Substitutions in a nanobody against a DUF7831 domain-containing protein

A phenylalanine in a surface loop was the landmark of this site on the target, a DUF7831 domain-containing protein. Its ring offered a nanobody a hydrophobic surface amid polar and charged neighbours. All structures and outcomes described here were computed from predicted binding interfaces, and none was measured.

Target sequence: MNNRKKSKILIFNGFWTEKDVLNFPRGLFVYGDNDAQFGKGGQAIIRDLSNTIGLSTKKYPTHDKNSYYTDKEYEQNIVKINKGIQNIITKSKKYDYVVLPRDGFGTGLSKLPEKAPKTFKYLCEQIEILKQNL

Starting nanobody, numbered sequentially along the chain: EVQLVESGGRLVRTGGSLRLSCAASGRTLSGFRVGWFRQAPGKEREVVAAIKFNDGSTWHADFVKGRFTISRDNAKNTVYLQMNSLKPEDTAVYYCAAERRRPIPGEPLLYWGQGTQVTVSS

Structure prediction before any mutation:
């Protein structure tokens, strides 16, 4: 039986703005990102605000086929996801809450369910484990 | 307003090395993220490497890993791409792009250079 405290996880409904992040400094906002950390599309509009951290689900912010994760690179994808999850855990120690988007990760511009369904399943599992352990 | 000028592209043999420069004028790249992109004829543009100008943190695409290195010189307001172990498939026009972290009303978020041609012969 798990005796952990109540979760630090909060779910943000809708689309966040930079003001939402600035108005909640005790929360660490986790946004879907790309490996290049370039562009401000979608969830990444809050990139580089101090109480944010990216979780990469895409290689870079363009629409060519090479910009997407695919399951041909599944082993590389899970290494990146694991590192991203560990980085979230580490940074979260400085905050009271970890704020996740209601729509999850990888479903928007990254198109993971379509482009990398095996990677997507792994990501969802790791997010559920993160929610349980924080 | 930012103007980006790439230089250093030329013809080199397979296995050779080349350094590209992206010099910025009009405004410091402080507060920008800078990337190198490339586009071969008939292919989609792809990102090669990126750097946060403020702290120097870098990213490199897997297809150039270990061969290309992005870097910056704050004093010269310039970003470089060191390309080693060049292959014919690296032949492309190389562009730098600078992305503003914070919008300024009336100014673009993204600026492109004109490009510089790199040709790698057998």
């Amino acid at each position: 039986m798990n005796n952990r405290k109540k979760s630090k996880i909060l779910i943000f409904n809708g689309f966040w703005t930079e003001k939402d992040v600035l108005n909640f400094p005790r929360g660490l906002f986790v946004y879907g990102d790309n490996d290049a950390q370039f562009g401000k599309g979608g969830q990444a509009i809050i990139r580089d605000l101090s109480n944010t951290i990216g979780l990469s689900t895409k290689k870079y912010p363009t629409h060519d086929k090479n910009s997407y994760y695919t399951d041909k690179e599944y082993e590389q994808n899970i290494v990146k996801i694991n590192k991203g999850i560990q980085n979230i855990i580490t940074k979260s120690k400085k905050y009271d809450y970890v704020v996740l988007p209601r729509d999850g990760f990888g479903t928007g511009l990254s198109k993971l369910p379509e482009k990398a369904p095996k990677t997507f399943k792994y990501l969802c599992e790791q997010i559920e484990i993160l929610k349980q352990n924080l | 307003e930012v103007q980006l000028v790439e230089s250093g592209g030329r013809l080199v043999r397979t296995g050779g090395s080349l350094r590209l420069s992206c010099a910025a004028s009009g405004r410091t790249l402080s507060g920008f993220r800078v990337g190198w992109f490339r586009q071969a004829p008939g292919k989609e543009r792809e990102v090669v490497a990126a750097i946060k100008f403020n702290d120097g943190s870098t990213w490199h695409a897997d297809f150039v890993k270990g061969r290309f290195t992005i870097s910056r010189d704050n004093a010269k307001n310039t970003v470089y791409l060191q390309m080693n172990s060049l292959k014919p498939e690296d032949t492309a026009v190389y562009y730098c792009a600078a992305e503003r972290r914070r919008p300024i009303p009336g100014e673009p978020l993204l600026y492109w250079g004109q490009g510089t041609q790199v040709t790698v012969s057998s």

In the starting model, that phenylalanine, target Phe38, was surrounded by binder Arg33 from CDR1, Phe37 from the framework, and Glu99 and Leu110 from CDR3. Each design was made from and compared with the baseline, the best sequence so far, which began as this nanobody.

The design p.Arg33Trp + p.Trp59Tyr was predicted to destabilize the complex. Binder Arg33 had hydrogen-bonded to the backbone of target Gln37 and formed a salt bridge with Asp48, while binder Trp59, in CDR2, had covered target Asp35 and Ala36. Tryptophan could not supply that salt bridge, but no reliable pose emerged, and the substitutions' effects could not be separated.

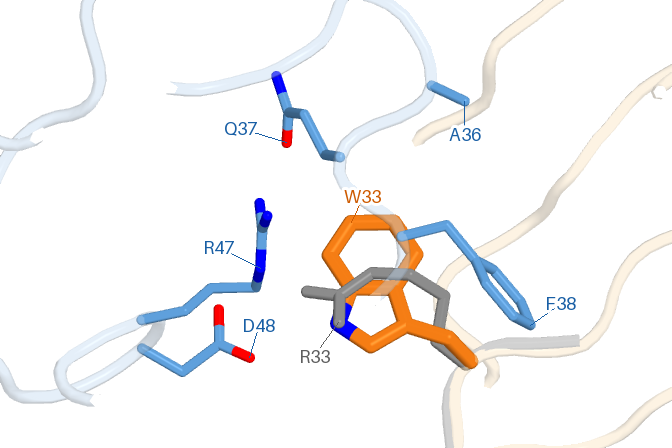
The p.Arg33Trp substitution is overlaid on the baseline pose, with the old side chain gray, the new one orange, and target residues including Gln37, Phe38 and Asp48 blue. The close-ups each come from a single predicted structure, whose polar contacts are dashed; a bond that most other predictions lack is treated as absent in the text.

Destabilization was also predicted for p.Trp59Ile + p.Arg101Asn. Binder Arg101, in CDR3, had paired with target Asp48. The variant's placement was uncertain, but losing either that charge or the broad ring at binder position 59 could have been responsible.

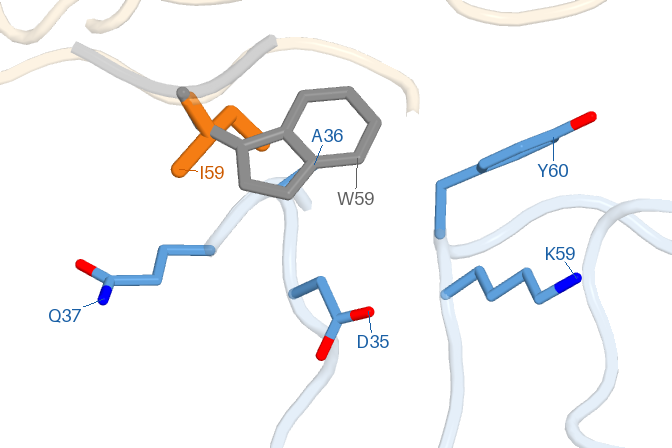
Target Asp35, Ala36 and Tyr60 are shown with p.Trp59Ile, laid onto the baseline pose.

Combining p.Arg101Tyr + p.Leu110Asp lowered the modelled stability of the complex and left its arrangement unresolved. The pair removed a positive partner of target Asp48 and replaced a leucine lying against target Phe38 with a carboxylate, which is generally costly to bury.

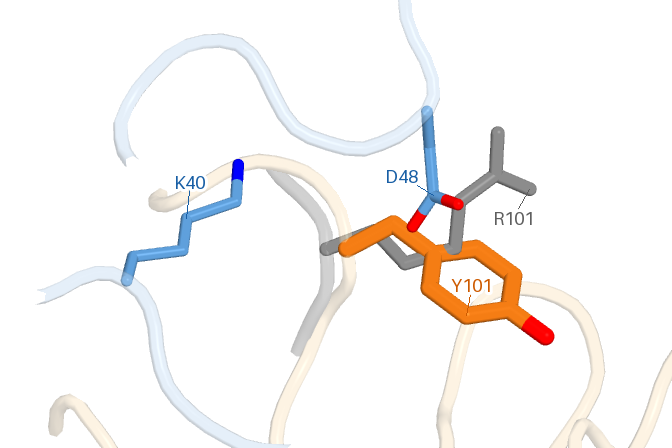
The baseline pose is shown with p.Arg101Tyr superimposed near target Lys40 and Asp48.

The design p.Phe53Trp + p.Pro103Tyr was predicted to stabilize the complex and became the baseline. Neither ring at position 53 in CDR2 made steady contact with the target, and Tyr103 in CDR3 only grazed target Lys40. The contacts did not explain the gain.

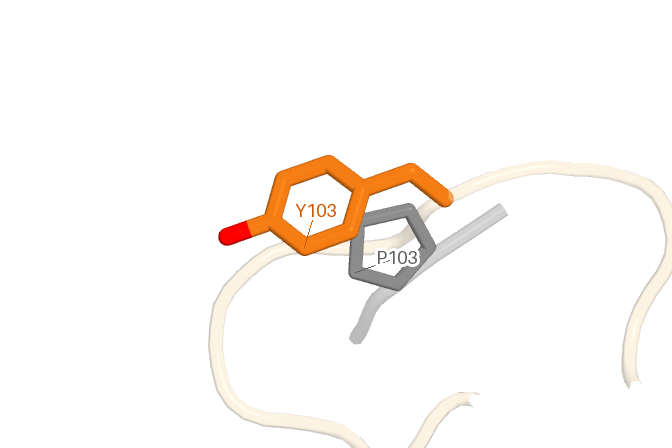
The p.Pro103Tyr substitution is shown with no target residue near enough to draw.

On its own, p.Lys52Arg was predicted to destabilize the complex. This CDR2 lysine had hydrogen-bonded to and rested against target Gln37, whereas arginine hardly reached it. Losing those interactions probably accounted for the cost.

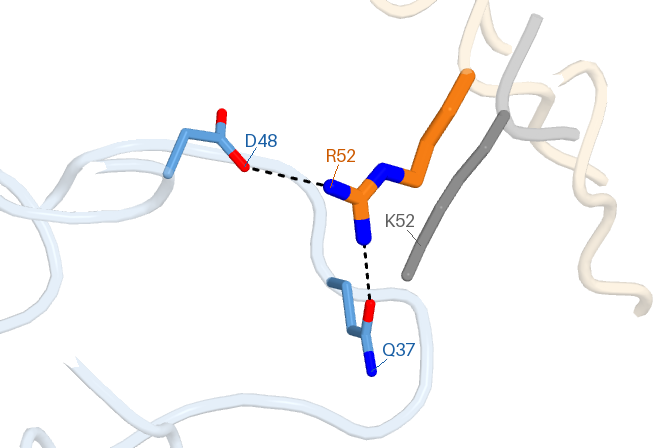
Target Gln37 and Asp48 appear beside p.Lys52Arg.

With p.Arg33Tyr, the prediction was strong destabilization. No dependable pose was found. A rigid, neutral ring presumably could not follow the flexible arginine past target Phe38 to reach Gln37 and Asp48.

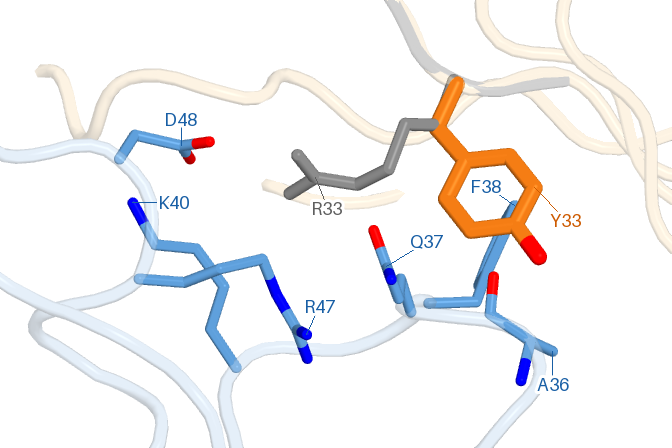
An overlay on the baseline pose shows p.Arg33Tyr among target Gln37, Phe38, Arg47 and Asp48.

The substitution p.Trp59Asn greatly destabilized the modelled complex. The baseline tryptophan had spread across target Asp35, Ala36 and Tyr60. The variant could not be placed with confidence, but a small polar amide seemed unlikely to cover that surface.

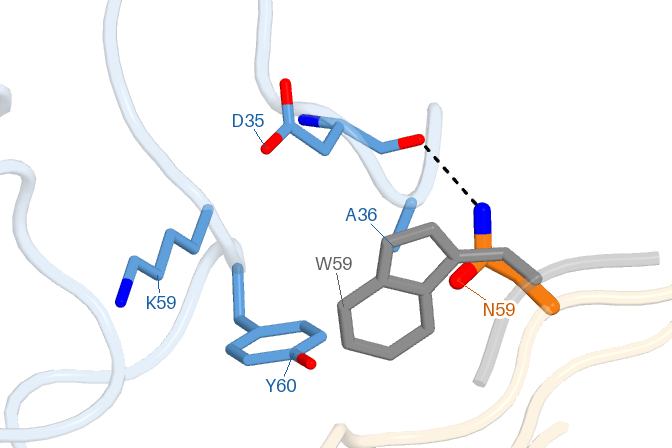
The p.Trp59Asn substitution is drawn with target Asp35, Ala36, Lys59 and Tyr60.

For p.Arg33Ile + p.Glu99Ser, a large loss of stability was computed. Binder Glu99 had lain along target Phe38 and Gly39, hydrogen-bonding to the glycine's backbone. Serine may have been too short for this, and isoleucine lacked arginine's polar tip, although no trustworthy pose was available to check either idea.

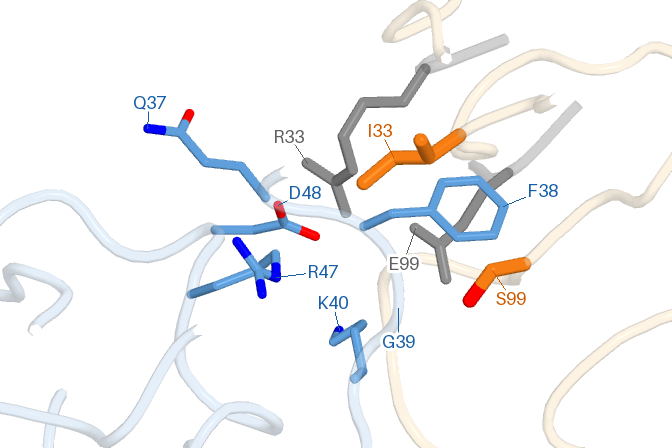
Target Gln37, Phe38, Gly39 and Asp48 are shown around p.Arg33Ile + p.Glu99Ser.

The pair p.Val34Leu + p.Leu109Tyr was predicted to destabilize the complex. Binder Val34 in CDR1 had only brushed target Phe38, as binder Leu109 in CDR3 had target Lys40. Such faint contacts, and an unsettled pose for the variant, left the result unexplained.

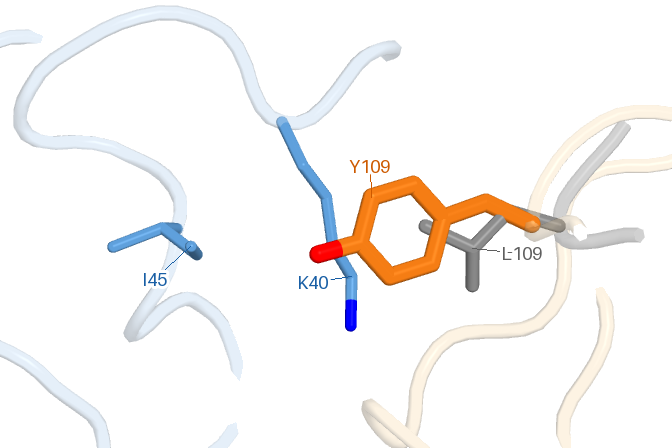
The p.Leu109Tyr substitution appears with target Lys40 and Ile45.

Modelling p.Trp59His + p.Leu109Gln gave a less stable complex with no clear geometry. Histidine offered a smaller, more polar ring to target Asp35, Ala36 and Tyr60. That cost would fit the asparagine result, although the glutamine might also have contributed.

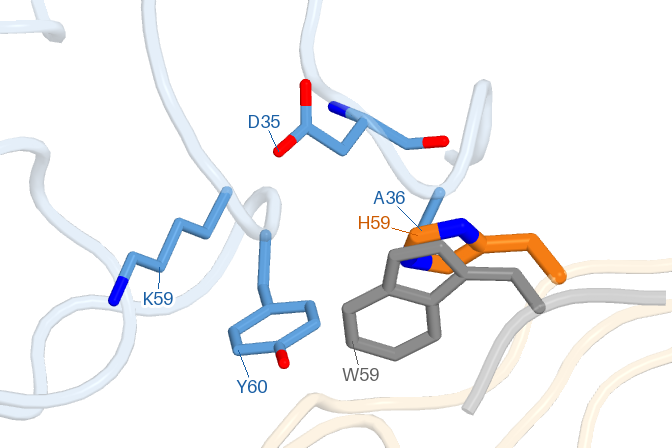
Target Asp35, Ala36, Lys59 and Tyr60 frame p.Trp59His.

The design p.Arg33Gln + p.Trp59Ile was predicted to destabilize the complex severely. It gave up both a charge paired with target Asp48 and the ring covering target Asp35, Ala36 and Tyr60. Its own contacts could not be assigned reliably.

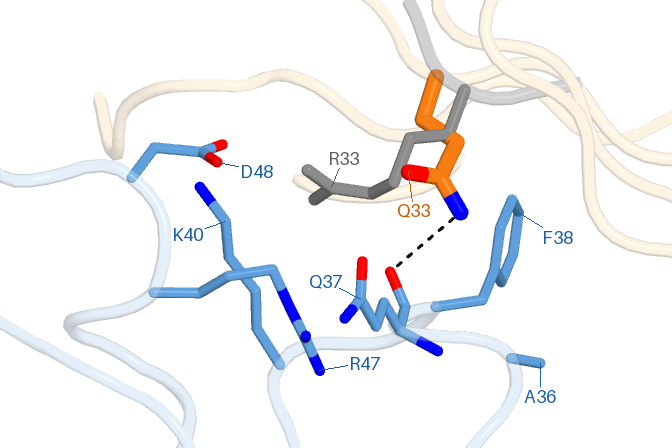
The p.Arg33Gln substitution is shown near target Gln37, Phe38, Arg47 and Asp48.

With p.Arg33Ser, the prediction was strong stabilization, and this design became the baseline. Serine still touched target Phe38 but gave up the bonds to Gln37 and Asp48, and binder Arg101 also lost its salt bridge to that aspartate. In exchange, binder Ala50 met target Phe38, binder Phe37 met target Thr62, and binder Trp53 hydrogen-bonded to target Asp48. Like-charge encounters also disappeared, between binder Arg33 and target Arg47 and between binder Asp62 and target Glu73. A small neutral residue apparently relieved repulsion and let the surfaces settle together.

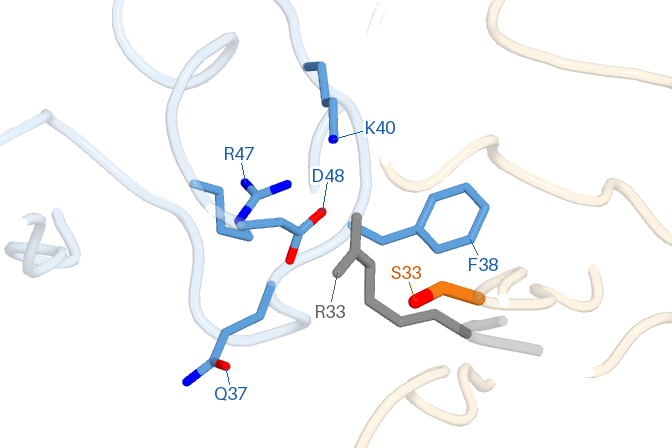
Target Gln37, Phe38, Arg47 and Asp48 are drawn around p.Arg33Ser.

Introducing p.Ser33Arg + p.Ser57Thr sharply destabilized the predicted complex. Arginine resumed its old contacts, including its approach to target Arg47, and the newly gained contacts of binder Phe37, Ala50 and Trp53 vanished. Position 57 in CDR2 made no steady contact either way. Given the preceding design, arginine was the likely cause, despite the salt bridges it restored.

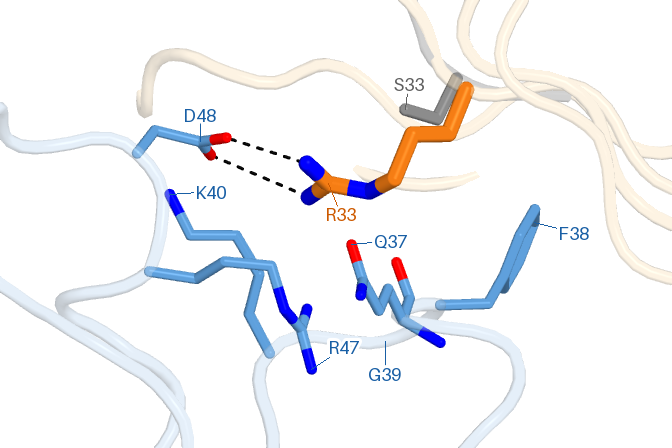
The p.Ser33Arg substitution appears among target Gln37, Phe38, Arg47 and Asp48.

Marked destabilization was computed for p.Ser33Asp + p.Tyr103Phe, with no convincing pose. Binder Tyr103 had by now hydrogen-bonded to target Glu18 through its backbone, which phenylalanine could also do. A charge beside target Phe38 therefore seemed the likelier problem, though it was not tested alone.

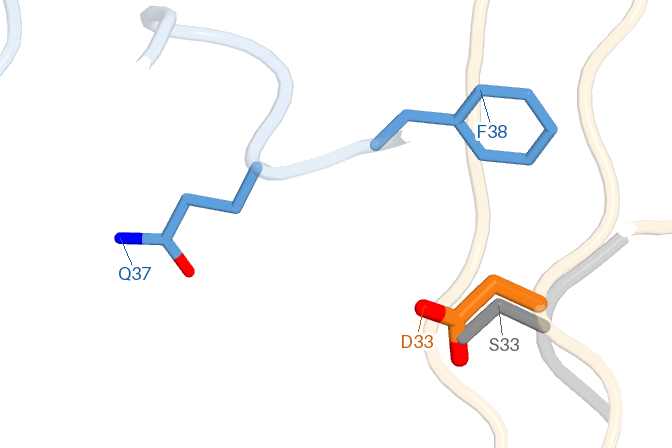
Target Gln37 and Phe38 are shown with p.Ser33Asp.

The combination p.Glu99Asp + p.Leu109Trp was predicted to destabilize the complex greatly. In the baseline, binder Glu99 had hydrogen-bonded to the backbone of target Gly39 and Lys40 and formed a salt bridge with Arg47. The shorter aspartate held only Gly39. Binder residue 109 left target Lys40 for a patch including Lys58, Pro61, Thr62 and His63, and the pose shifted, rearranging the framework contacts. Either lost reach or added bulk could have driven the move.

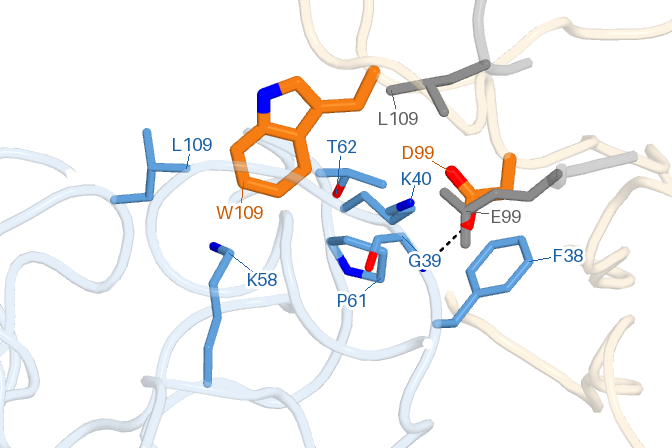
The p.Glu99Asp + p.Leu109Trp pair is drawn with target Gly39, Lys40, Lys58, Pro61 and Thr62.

The combination p.Lys52Arg + p.Ile104Ser was predicted to stabilize the complex and was carried forward. Binder Arg52 now hydrogen-bonded to the backbone of target Gln37 and formed a salt bridge with Asp48, despite lying near Arg47. Position 104 in CDR3 had no steady contact before or after. Arginine at 52 had been unfavorable while binder Arg33 was present, so it may have inherited the role that residue vacated, although a contribution from Ser104 could not be excluded.

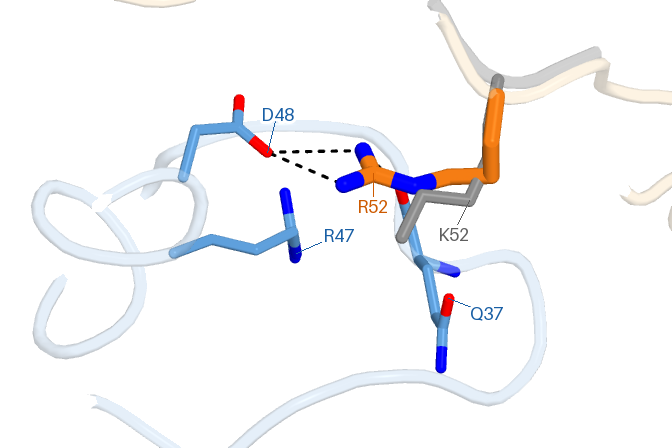
Target Gln37, Arg47 and Asp48 surround p.Lys52Arg.

The substitution p.Ser33Phe heavily destabilized the modelled complex and yielded no credible pose. Where serine had fitted against target Phe38, a bulky ring probably had too little room, consistent with the tyrosine and tryptophan designs.

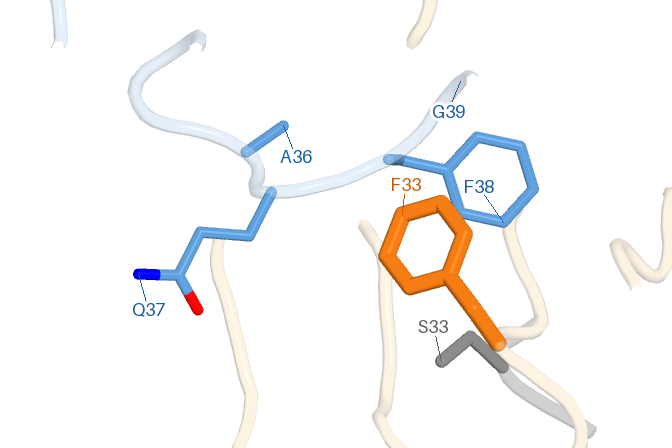
The p.Ser33Phe substitution is laid onto the baseline pose beside target Ala36, Gln37, Phe38 and Gly39.

The best design overall carried p.Arg33Ser + p.Lys52Arg + p.Phe53Trp + p.Pro103Tyr + p.Ile104Ser. Its interface was modelled with confidence, and its complex was predicted to be far more stable than the starting one.

Final sequence: EVQLVESGGRLVRTGGSLRLSCAASGRTLSGFSVGWFRQAPGKEREVVAAIRWNDGSTWHADFVKGRFTISRDNAKNTVYLQMNSLKPEDTAVYYCAAERRRYSPGEPLLYWGQGTQVTVSS

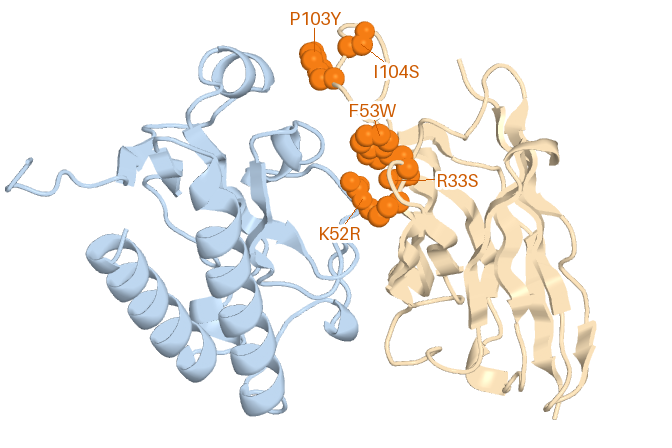
The whole final complex is shown with the target pale blue, the binder pale orange, and side chains that differ from the start as orange spheres.

Taken together, the predictions favored a binder that enclosed target Phe38 closely, with a small neutral serine at binder position 33 alongside Phe37, Ala50 and Leu110. They favored keeping a broad tryptophan at 59 over target Asp35, Ala36 and Tyr60. Glutamate at 99 appeared to have the reach and charge for the backbone of target Gly39 and Lys40 and for Arg47, although it was never changed alone. With Ser33 in place, the favored arrangement gave target Asp48 a positive partner in binder Arg52 and a hydrogen-bond donor in Trp53, while binder Arg102 paired with target Glu18.

The predictions disfavored aromatic rings or arginine at binder position 33, and every tested design that replaced Trp59. On the weaker evidence of paired substitutions, they also argued against aspartate at 33 or 110, shorter side chains at 99, and replacing Arg101 or Leu109.